Interviewer: The target is an anti-sigma factor antagonist from Thermodesulfobacteriota, possibly a single domain of it: MDITCTLSNNRALVGLSGRMDAVTAPAFEQHCESLITQGTTAVIADMSGLEYISSAGLRSILSSAKKLRTAGGNLSFCGMTGMVDEVFRVSGFFKMFRVFATKDEALAE

The starting binder is a nanobody, numbered sequentially along its chain: EVQLVESGGGLVQAGGSLRLFCAASGFTLSNAMVAWLRQAPGKRREWVALIFDESTFLYADSVKDRFTISRDNAKNTVSLQMNSLKPEDTAIYFCARLREGRGVLWGQGTQVTVSS

Backbone model:
Amino acid sequence: MDITCTLSNNRALVGLSGRMDAVTAPAFEQHCESLITQGTTAVIADMSGLEYISSAGLRSILSSAKKLRTAGGNLSFCGMTGMVDEVFRVSGFFKMFRVFATKDEALAE
Amino acid sequence: EVQLVESGGGLVQAGGSLRLFCAASGFTLSNAMVAWLRQAPGKRREWVALIFDESTFLYADSVKDRFTISRDNAKNTVSLQMNSLKPEDTAIYFCARLREGRGVLWGQGTQVTVSS
Repeated sequence: MDITCTLSNNRALVGLSGRMDAVTAPAFEQHCESLITQGTTAVIADMSGLEYISSAGLRSILSSAKKLRTAGGNLSFCGMTGMVDEVFRVSGFFKMFRVFATKDEALAE
Repeated sequence: EVQLVESGGGLVQAGGSLRLFCAASGFTLSNAMVAWLRQAPGKRREWVALIFDESTFLYADSVKDRFTISRDNAKNTVSLQMNSLKPEDTAIYFCARLREGRGVLWGQGTQVTVSS
């Protein structure tokens, strides 16, 4: 899984591509922890490049969201399609998180 | 062959209780992430509850404090205890399991009808 990051106005746009599973999910958690240490606690995860997410990936999202919330921020999402969209719906994540169709919509907030 | 089968649905008076079961065959539900969703007539399927593991349970606001999700590893089942039922809880209830590399496995659904 490849991670990109753009910082703007105390927000991080974190692009995810490939697969988020038990092997790759720790990298996302570590990236969010690093952002918190740097003082950035509002994170938008751009899921448009993510082809797959496992239960371990969902667990990492819940853990990271809790850490960001505790630090006074939040975790939101954009660009979900295909299998990842279905998994988020089944897991109730659309009820728990702000999810935008596009990154432009997420950034406009 | 792997399957999820829901059971325990039926007709109940408002204020009553039902317990739904989700039974797995061909695999174990221990440590599995299992969700309940429901679909009312003419509406989109909506998420109801999730058991993530033995300590993490999540609920939709509309059912919080009325519904309880639990897992019985000995019987290889996940259940949904539904108390204080309302007519708006009327729906087909589905269980679903996230599978590694294979997406979501769905059951066939069980009908719950709450009469006023």

Where do they meet?

Designer: At a mostly helical patch that includes the target's Leu58, Arg59, Leu62, Val87, Val90 and Ser91, beside a loop carrying its Tyr52 and Ser54. Every structure and every effect on binding here is a model's prediction, with nothing measured. Each candidate is compared with the parent, the best design so far.

Interviewer: What does tyrosine do in place of the binder's Phe52, which lies in CDR2 against the target's Leu58, Arg59 and Leu62?

Designer: Predicted affinity falls. Tyrosine keeps those neighbors and hydrogen-bonds to the Arg59 backbone, but the binder's Leu98 loses the target's Ser54 and Ser55. A hydroxyl may suit this greasy spot poorly.

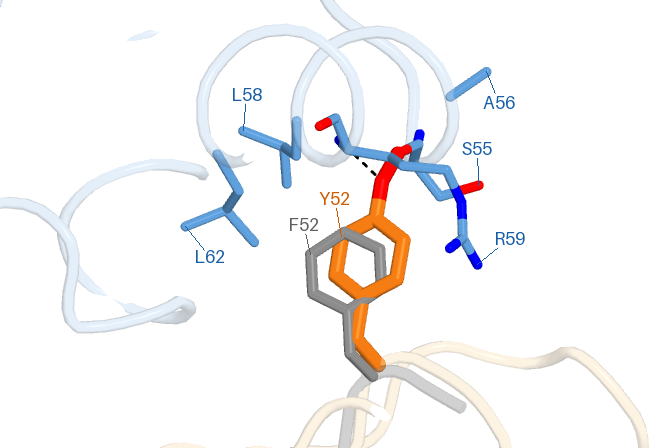
Tyrosine in place of Phe52 near the target's Leu58, Arg59 and Leu62, with the old side chain gray, the new one orange and target residues blue. In every panel, a dashed line is a polar contact in that particular model; the text counts only contacts that most of the models share.

Interviewer: And aspartate in place of that same Phe52?

Designer: Again predicted affinity falls. The binder adopts a different pose, with aspartate touching the target's Ser54 and hydrogen-bonding to Ser55. A short, charged group probably cannot stand in for the ring against the leucines.

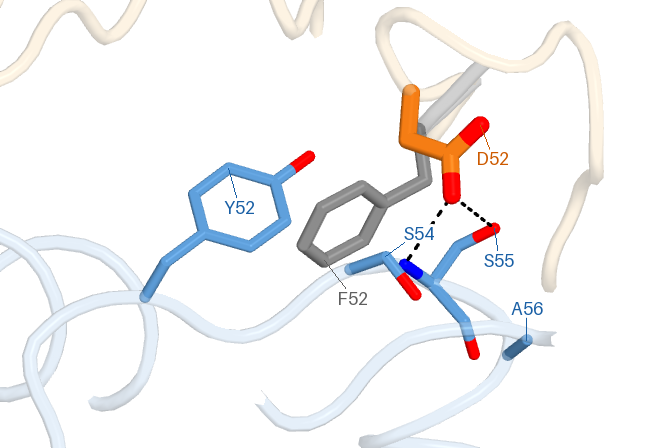
Aspartate in place of Phe52 near the target's Ser54 and Ser55, with the old binder laid onto the new pose.

Interviewer: In CDR3, Val104 rests against the target's Glu86 and Val90. What about phenylalanine in its place?

Designer: Predicted affinity rises, and this candidate becomes the parent. The ring also reaches the target's Val87, plausibly burying more nonpolar surface. Among other shifts, the binder's Trp47 gains a hydrogen bond to the Ser91 backbone, while its Trp106 loses one to Glu86.

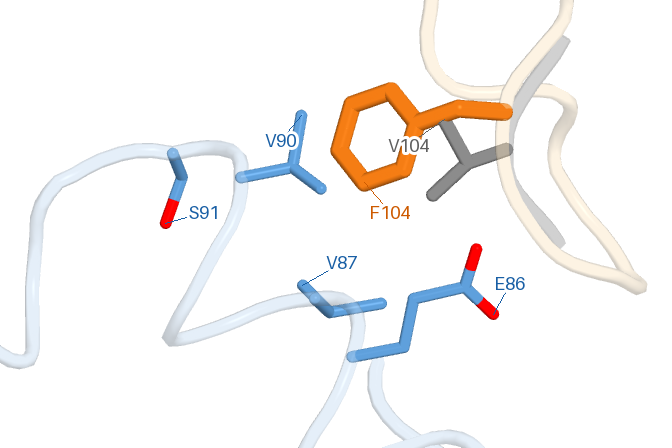
Phenylalanine in place of Val104 beside the target's Glu86, Val87, Val90 and Ser91.

Interviewer: Its neighbor Gly103 has no consistent contact with the target. How does proline fare there?

Designer: Predicted affinity falls sharply, and the model cannot place the binder reliably. Proline restricts the backbone, which may prevent a shape CDR3 needs.

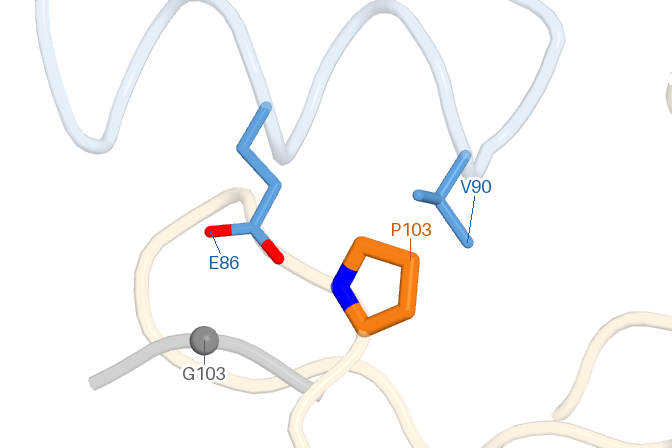
Proline in place of Gly103, overlaid on the parent's pose near the target's Glu86 and Val90.

Interviewer: And phenylalanine in place of Gly103?

Designer: This too brings a steep fall in predicted affinity and an uncertain pose. Contacts don't explain either result, but the loop may need glycine's flexibility or small size.

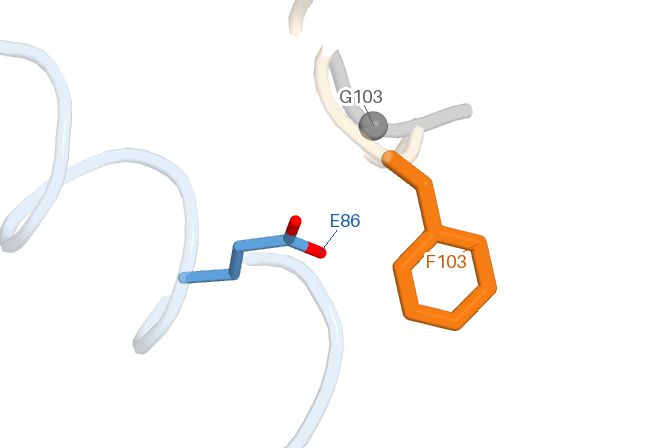
Phenylalanine in place of Gly103, overlaid on the parent's pose near the target's Glu86.

Interviewer: Phe104 covers the target's Glu86, Val87 and Val90. What happens with tryptophan in its place?

Designer: Predicted affinity holds about level, so phenylalanine stays. Tryptophan extends to the target's Ser91 as well, but the smaller ring seems to cover what matters.

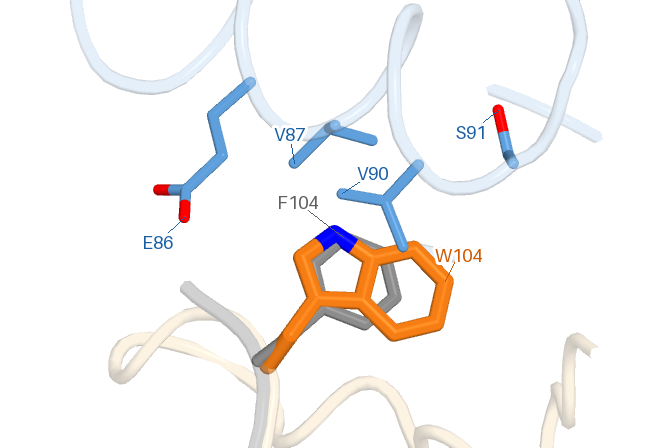
Tryptophan in place of Phe104 beside the target's Glu86, Val87, Val90 and Ser91.

Interviewer: Glu100 in CDR3 hydrogen-bonds to the target's Tyr52 and Ser55 and touches Ser54. What about threonine there?

Designer: Predicted affinity falls. Threonine only grazes Tyr52, probably too short to keep those bonds, and the binder's Leu50 loses the target's Ser91.

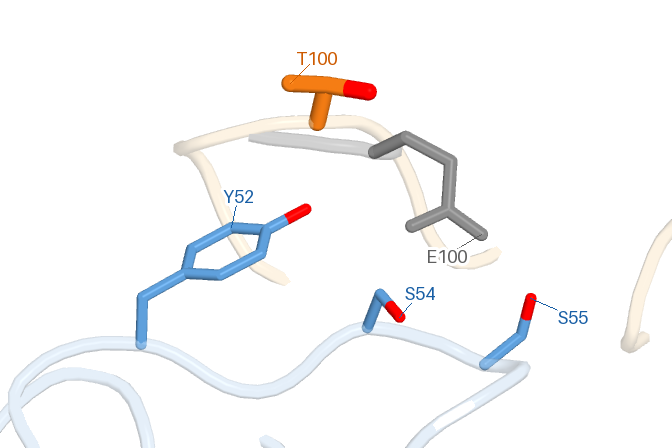
Threonine in place of Glu100 near the target's Tyr52, Ser54 and Ser55.

Interviewer: The binder's own Leu58, in CDR2, touches the target's Leu62 and Met96. Suppose isoleucine takes its place?

Designer: Predicted affinity hardly moves. Isoleucine keeps Met96 but loses Leu62, while the binder's Trp47 gains Met96 and its Leu50 loses Ser91. These shifts may roughly cancel, and the parent stands.

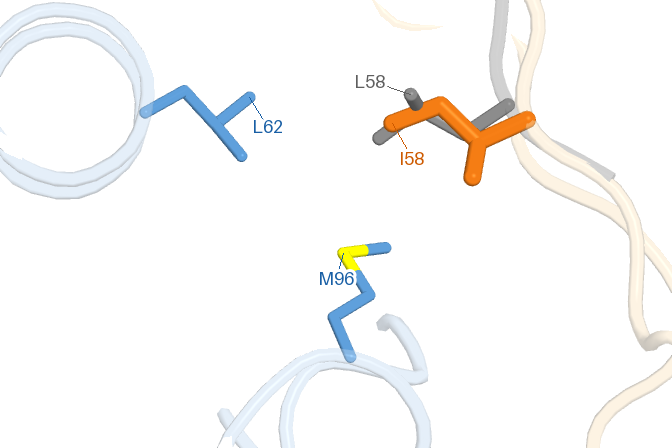
Isoleucine in place of the binder's Leu58 near the target's Leu62 and Met96.

Interviewer: Nearby, Thr56 just brushes the target's Arg59 and Leu62. What does isoleucine do in its place?

Designer: It leaves predicted affinity about the same and is not kept. It settles against Leu62, but that peripheral contact apparently adds little.

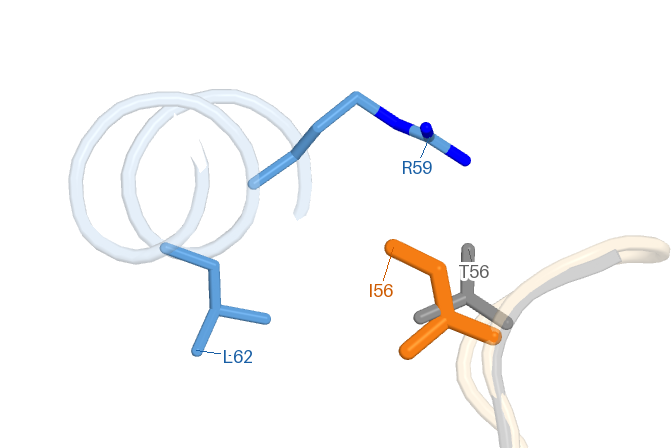
Isoleucine in place of Thr56 near the target's Arg59 and Leu62.

Interviewer: What about arginine in place of Leu50, the CDR2 residue lying against the target's Ser91?

Designer: Predicted affinity falls a long way, and no dependable pose emerges. The likely cost is forcing a long, charged side chain into a largely nonpolar part of the interface.

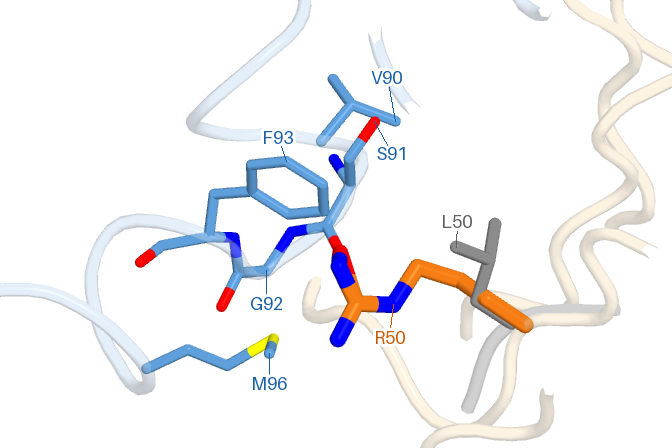
Arginine in place of Leu50 near the target's Val90, Ser91, Phe93 and Met96.

Interviewer: In this parent, Phe52 touches the target's Phe93 as well as Leu58, Arg59 and Leu62. How does lysine fare in its place?

Designer: There is a large fall in predicted affinity, with the binder's placement left uncertain. Lysine would put a positive charge among hydrophobic residues and near Arg59, both probably unfavorable.

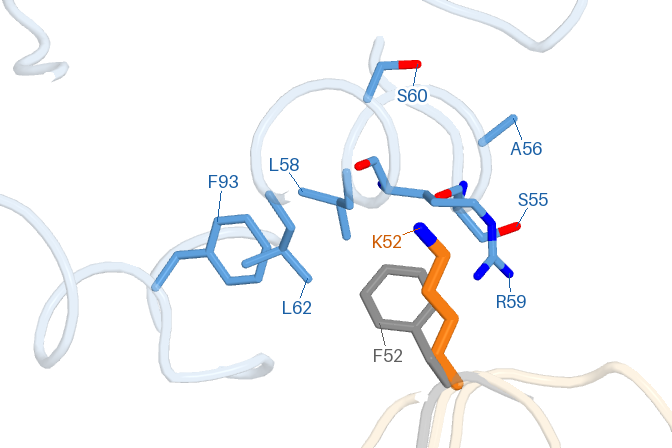
Lysine in place of Phe52, overlaid on the parent's pose near the target's Leu58, Arg59, Leu62 and Phe93.

Interviewer: And tryptophan in place of Glu100, with its hydrogen bonds to the target's Tyr52 and Ser55?

Designer: Predicted affinity falls steeply. The ring lies against Tyr52, Ser54 and Ser55 without those bonds, and the binder's Gly101 loses its backbone bond to Tyr52. Bulk seems to disrupt this polar edge.

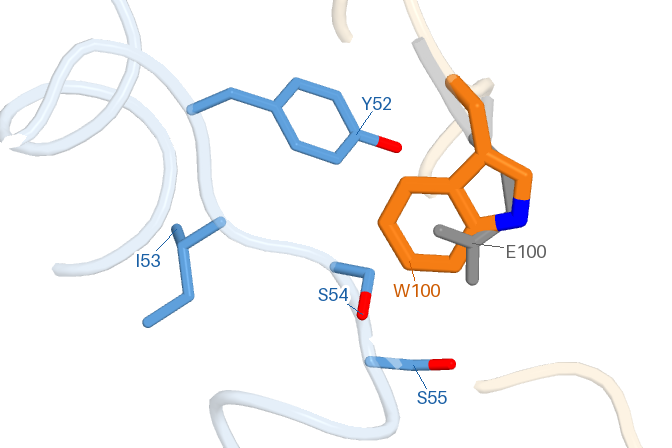
Tryptophan in place of Glu100 beside the target's Tyr52, Ser54 and Ser55.

Interviewer: What about leucine in place of Phe52, against the target's Leu58, Arg59, Leu62 and Phe93?

Designer: Predicted affinity rises, making this the parent. Leucine keeps Leu58 and Arg59 and reaches Ser55, giving up Leu62 and Phe93. The binder's Ala35 regains contact with the target's Val90, while its Glu100 loosens. A smaller side chain that is still nonpolar may let the surfaces seat better.

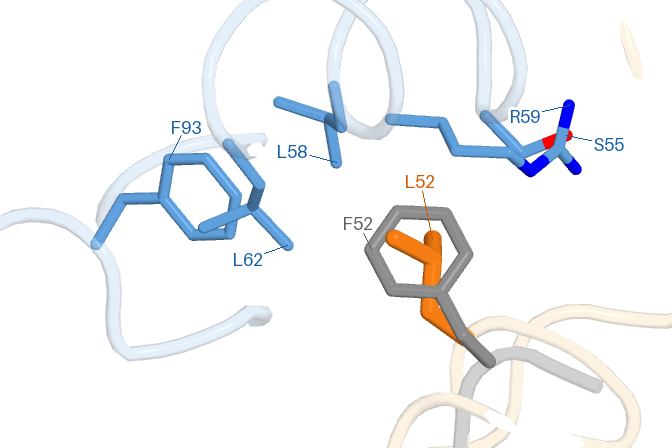
Leucine in place of Phe52 among the target's Ser55, Leu58, Arg59, Leu62 and Phe93.

Interviewer: Gly101 in CDR3 makes a backbone hydrogen bond to the target's Tyr52. What does threonine do in its place?

Designer: Predicted affinity is essentially unchanged, and glycine stays. Threonine makes no lasting contact, but the backbone of the binder's Glu100 takes over the bond, which may compensate.

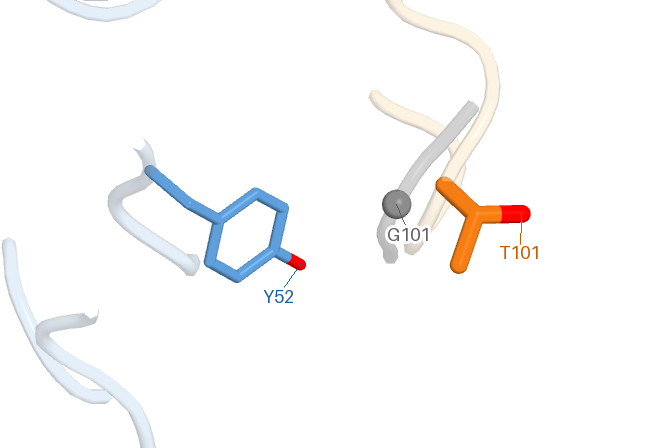
Threonine in place of Gly101 near the target's Tyr52.

Interviewer: Glu100 now only skims the target's Tyr52 and Ser55. And aspartate in its place?

Designer: Predicted affinity stays about where it is, as does the parent. Aspartate just brushes Tyr52. With glutamate's side-chain bonds already gone, shortening it probably costs little.

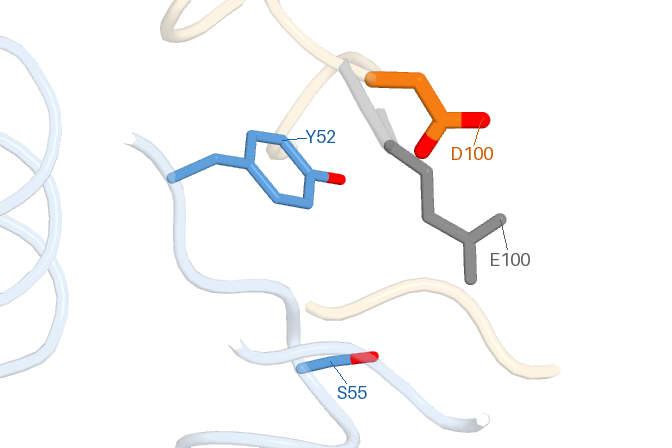
Aspartate in place of Glu100 near the target's Tyr52 and Ser55.

Interviewer: Leu98 in CDR3 touches the target's Ser54. What about glycine there?

Designer: No real change in predicted affinity follows, so leucine remains. Its contact disappears, along with the bond from the binder's Gly101 to the target's Tyr52, suggesting neither contributes much in this parent.

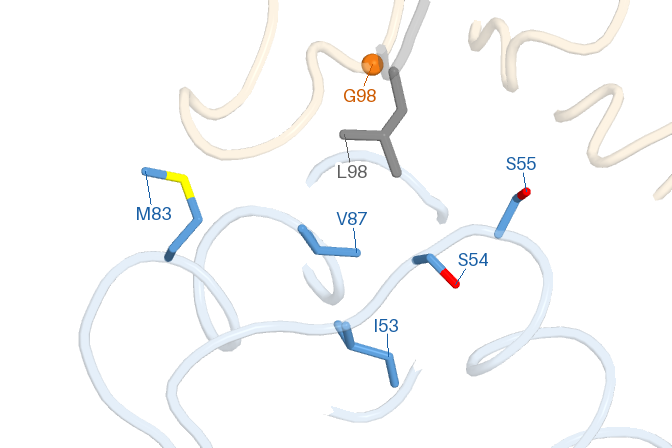
Glycine in place of Leu98 near the target's Ser54, Ser55 and Val87.

Interviewer: The binder's Leu52 sits against the target's Ser55, Leu58 and Arg59. How does glutamine fare in its place?

Designer: Predicted affinity falls heavily. Glutamine keeps only Arg59, adding a backbone hydrogen bond to it. The binder's Ala35 and Leu50 lose Val90 and Ser91, and its Arg44 nears the target's like-charged Arg89. Since glutamine is close to leucine in size, polarity is the likely culprit.

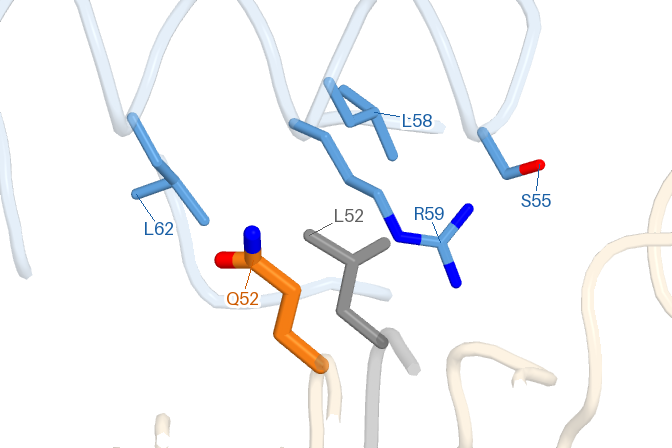
Glutamine in place of Leu52 near the target's Ser55, Leu58, Arg59 and Leu62.

Interviewer: And glycine in place of Ala96, which lightly touches the target's Val90 from the base of CDR3?

Designer: Predicted affinity falls. That touch vanishes, as does the bond from the binder's Trp47 to the Ser91 backbone. The methyl group may fill a small gap or steady the loop's base.

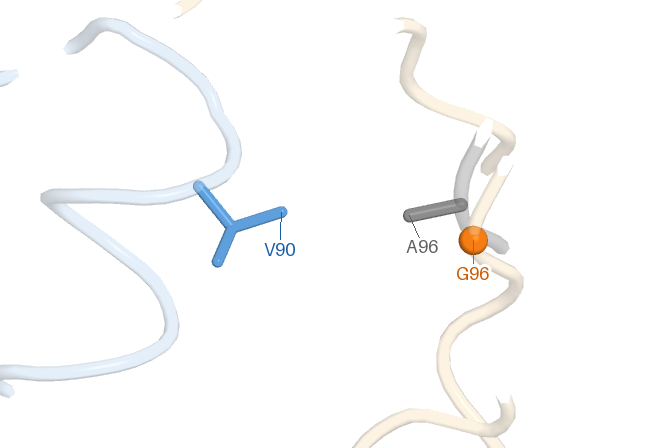
Glycine in place of Ala96 near the target's Val90.

Interviewer: Which design is best overall?

Designer: The one with phenylalanine in place of Val104 and leucine in place of Phe52. Its predicted affinity is far above the start's, and its interface is modelled confidently: EVQLVESGGGLVQAGGSLRLFCAASGFTLSNAMVAWLRQAPGKRREWVALILDESTFLYADSVKDRFTISRDNAKNTVSLQMNSLKPEDTAIYFCARLREGRGFLWGQGTQVTVSS

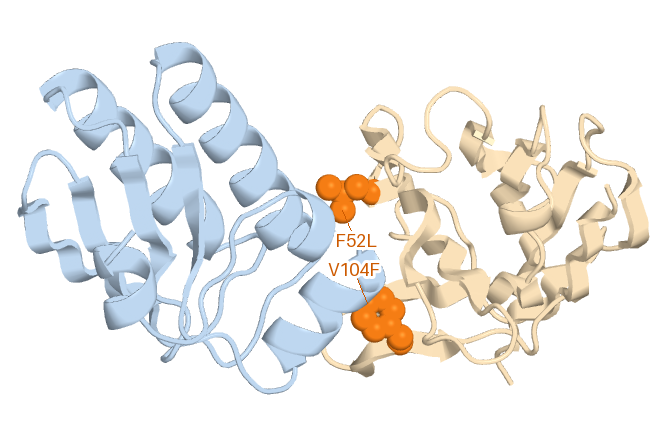
The final complex, with the target pale blue, the binder pale orange and the side chains that differ from the start as orange spheres.

Interviewer: So what does this target want from a binder?

Designer: The predictions favor nonpolar cover for its helices. The binder's Ala35, Leu37, Trp106 and Phe104 surround the target's Val90, with an aromatic ring at 104 also reaching Val87. The binder's Trp47 and Leu50 cover Ser91, and its Met33 and Leu52 meet the target's Leu58. Binder position 52 does best with a medium-sized hydrophobic side chain, beside the salt bridge from Asp53 to the target's Arg59.

The predictions also favor keeping the binder's Gly103 and Ala96, while positions 56, 58, 98 and 101 tolerate the replacements tried. They disfavor polar or charged groups at 52, arginine at 50, and threonine or especially tryptophan at 100, at least where glutamate there hydrogen-bonds to the target.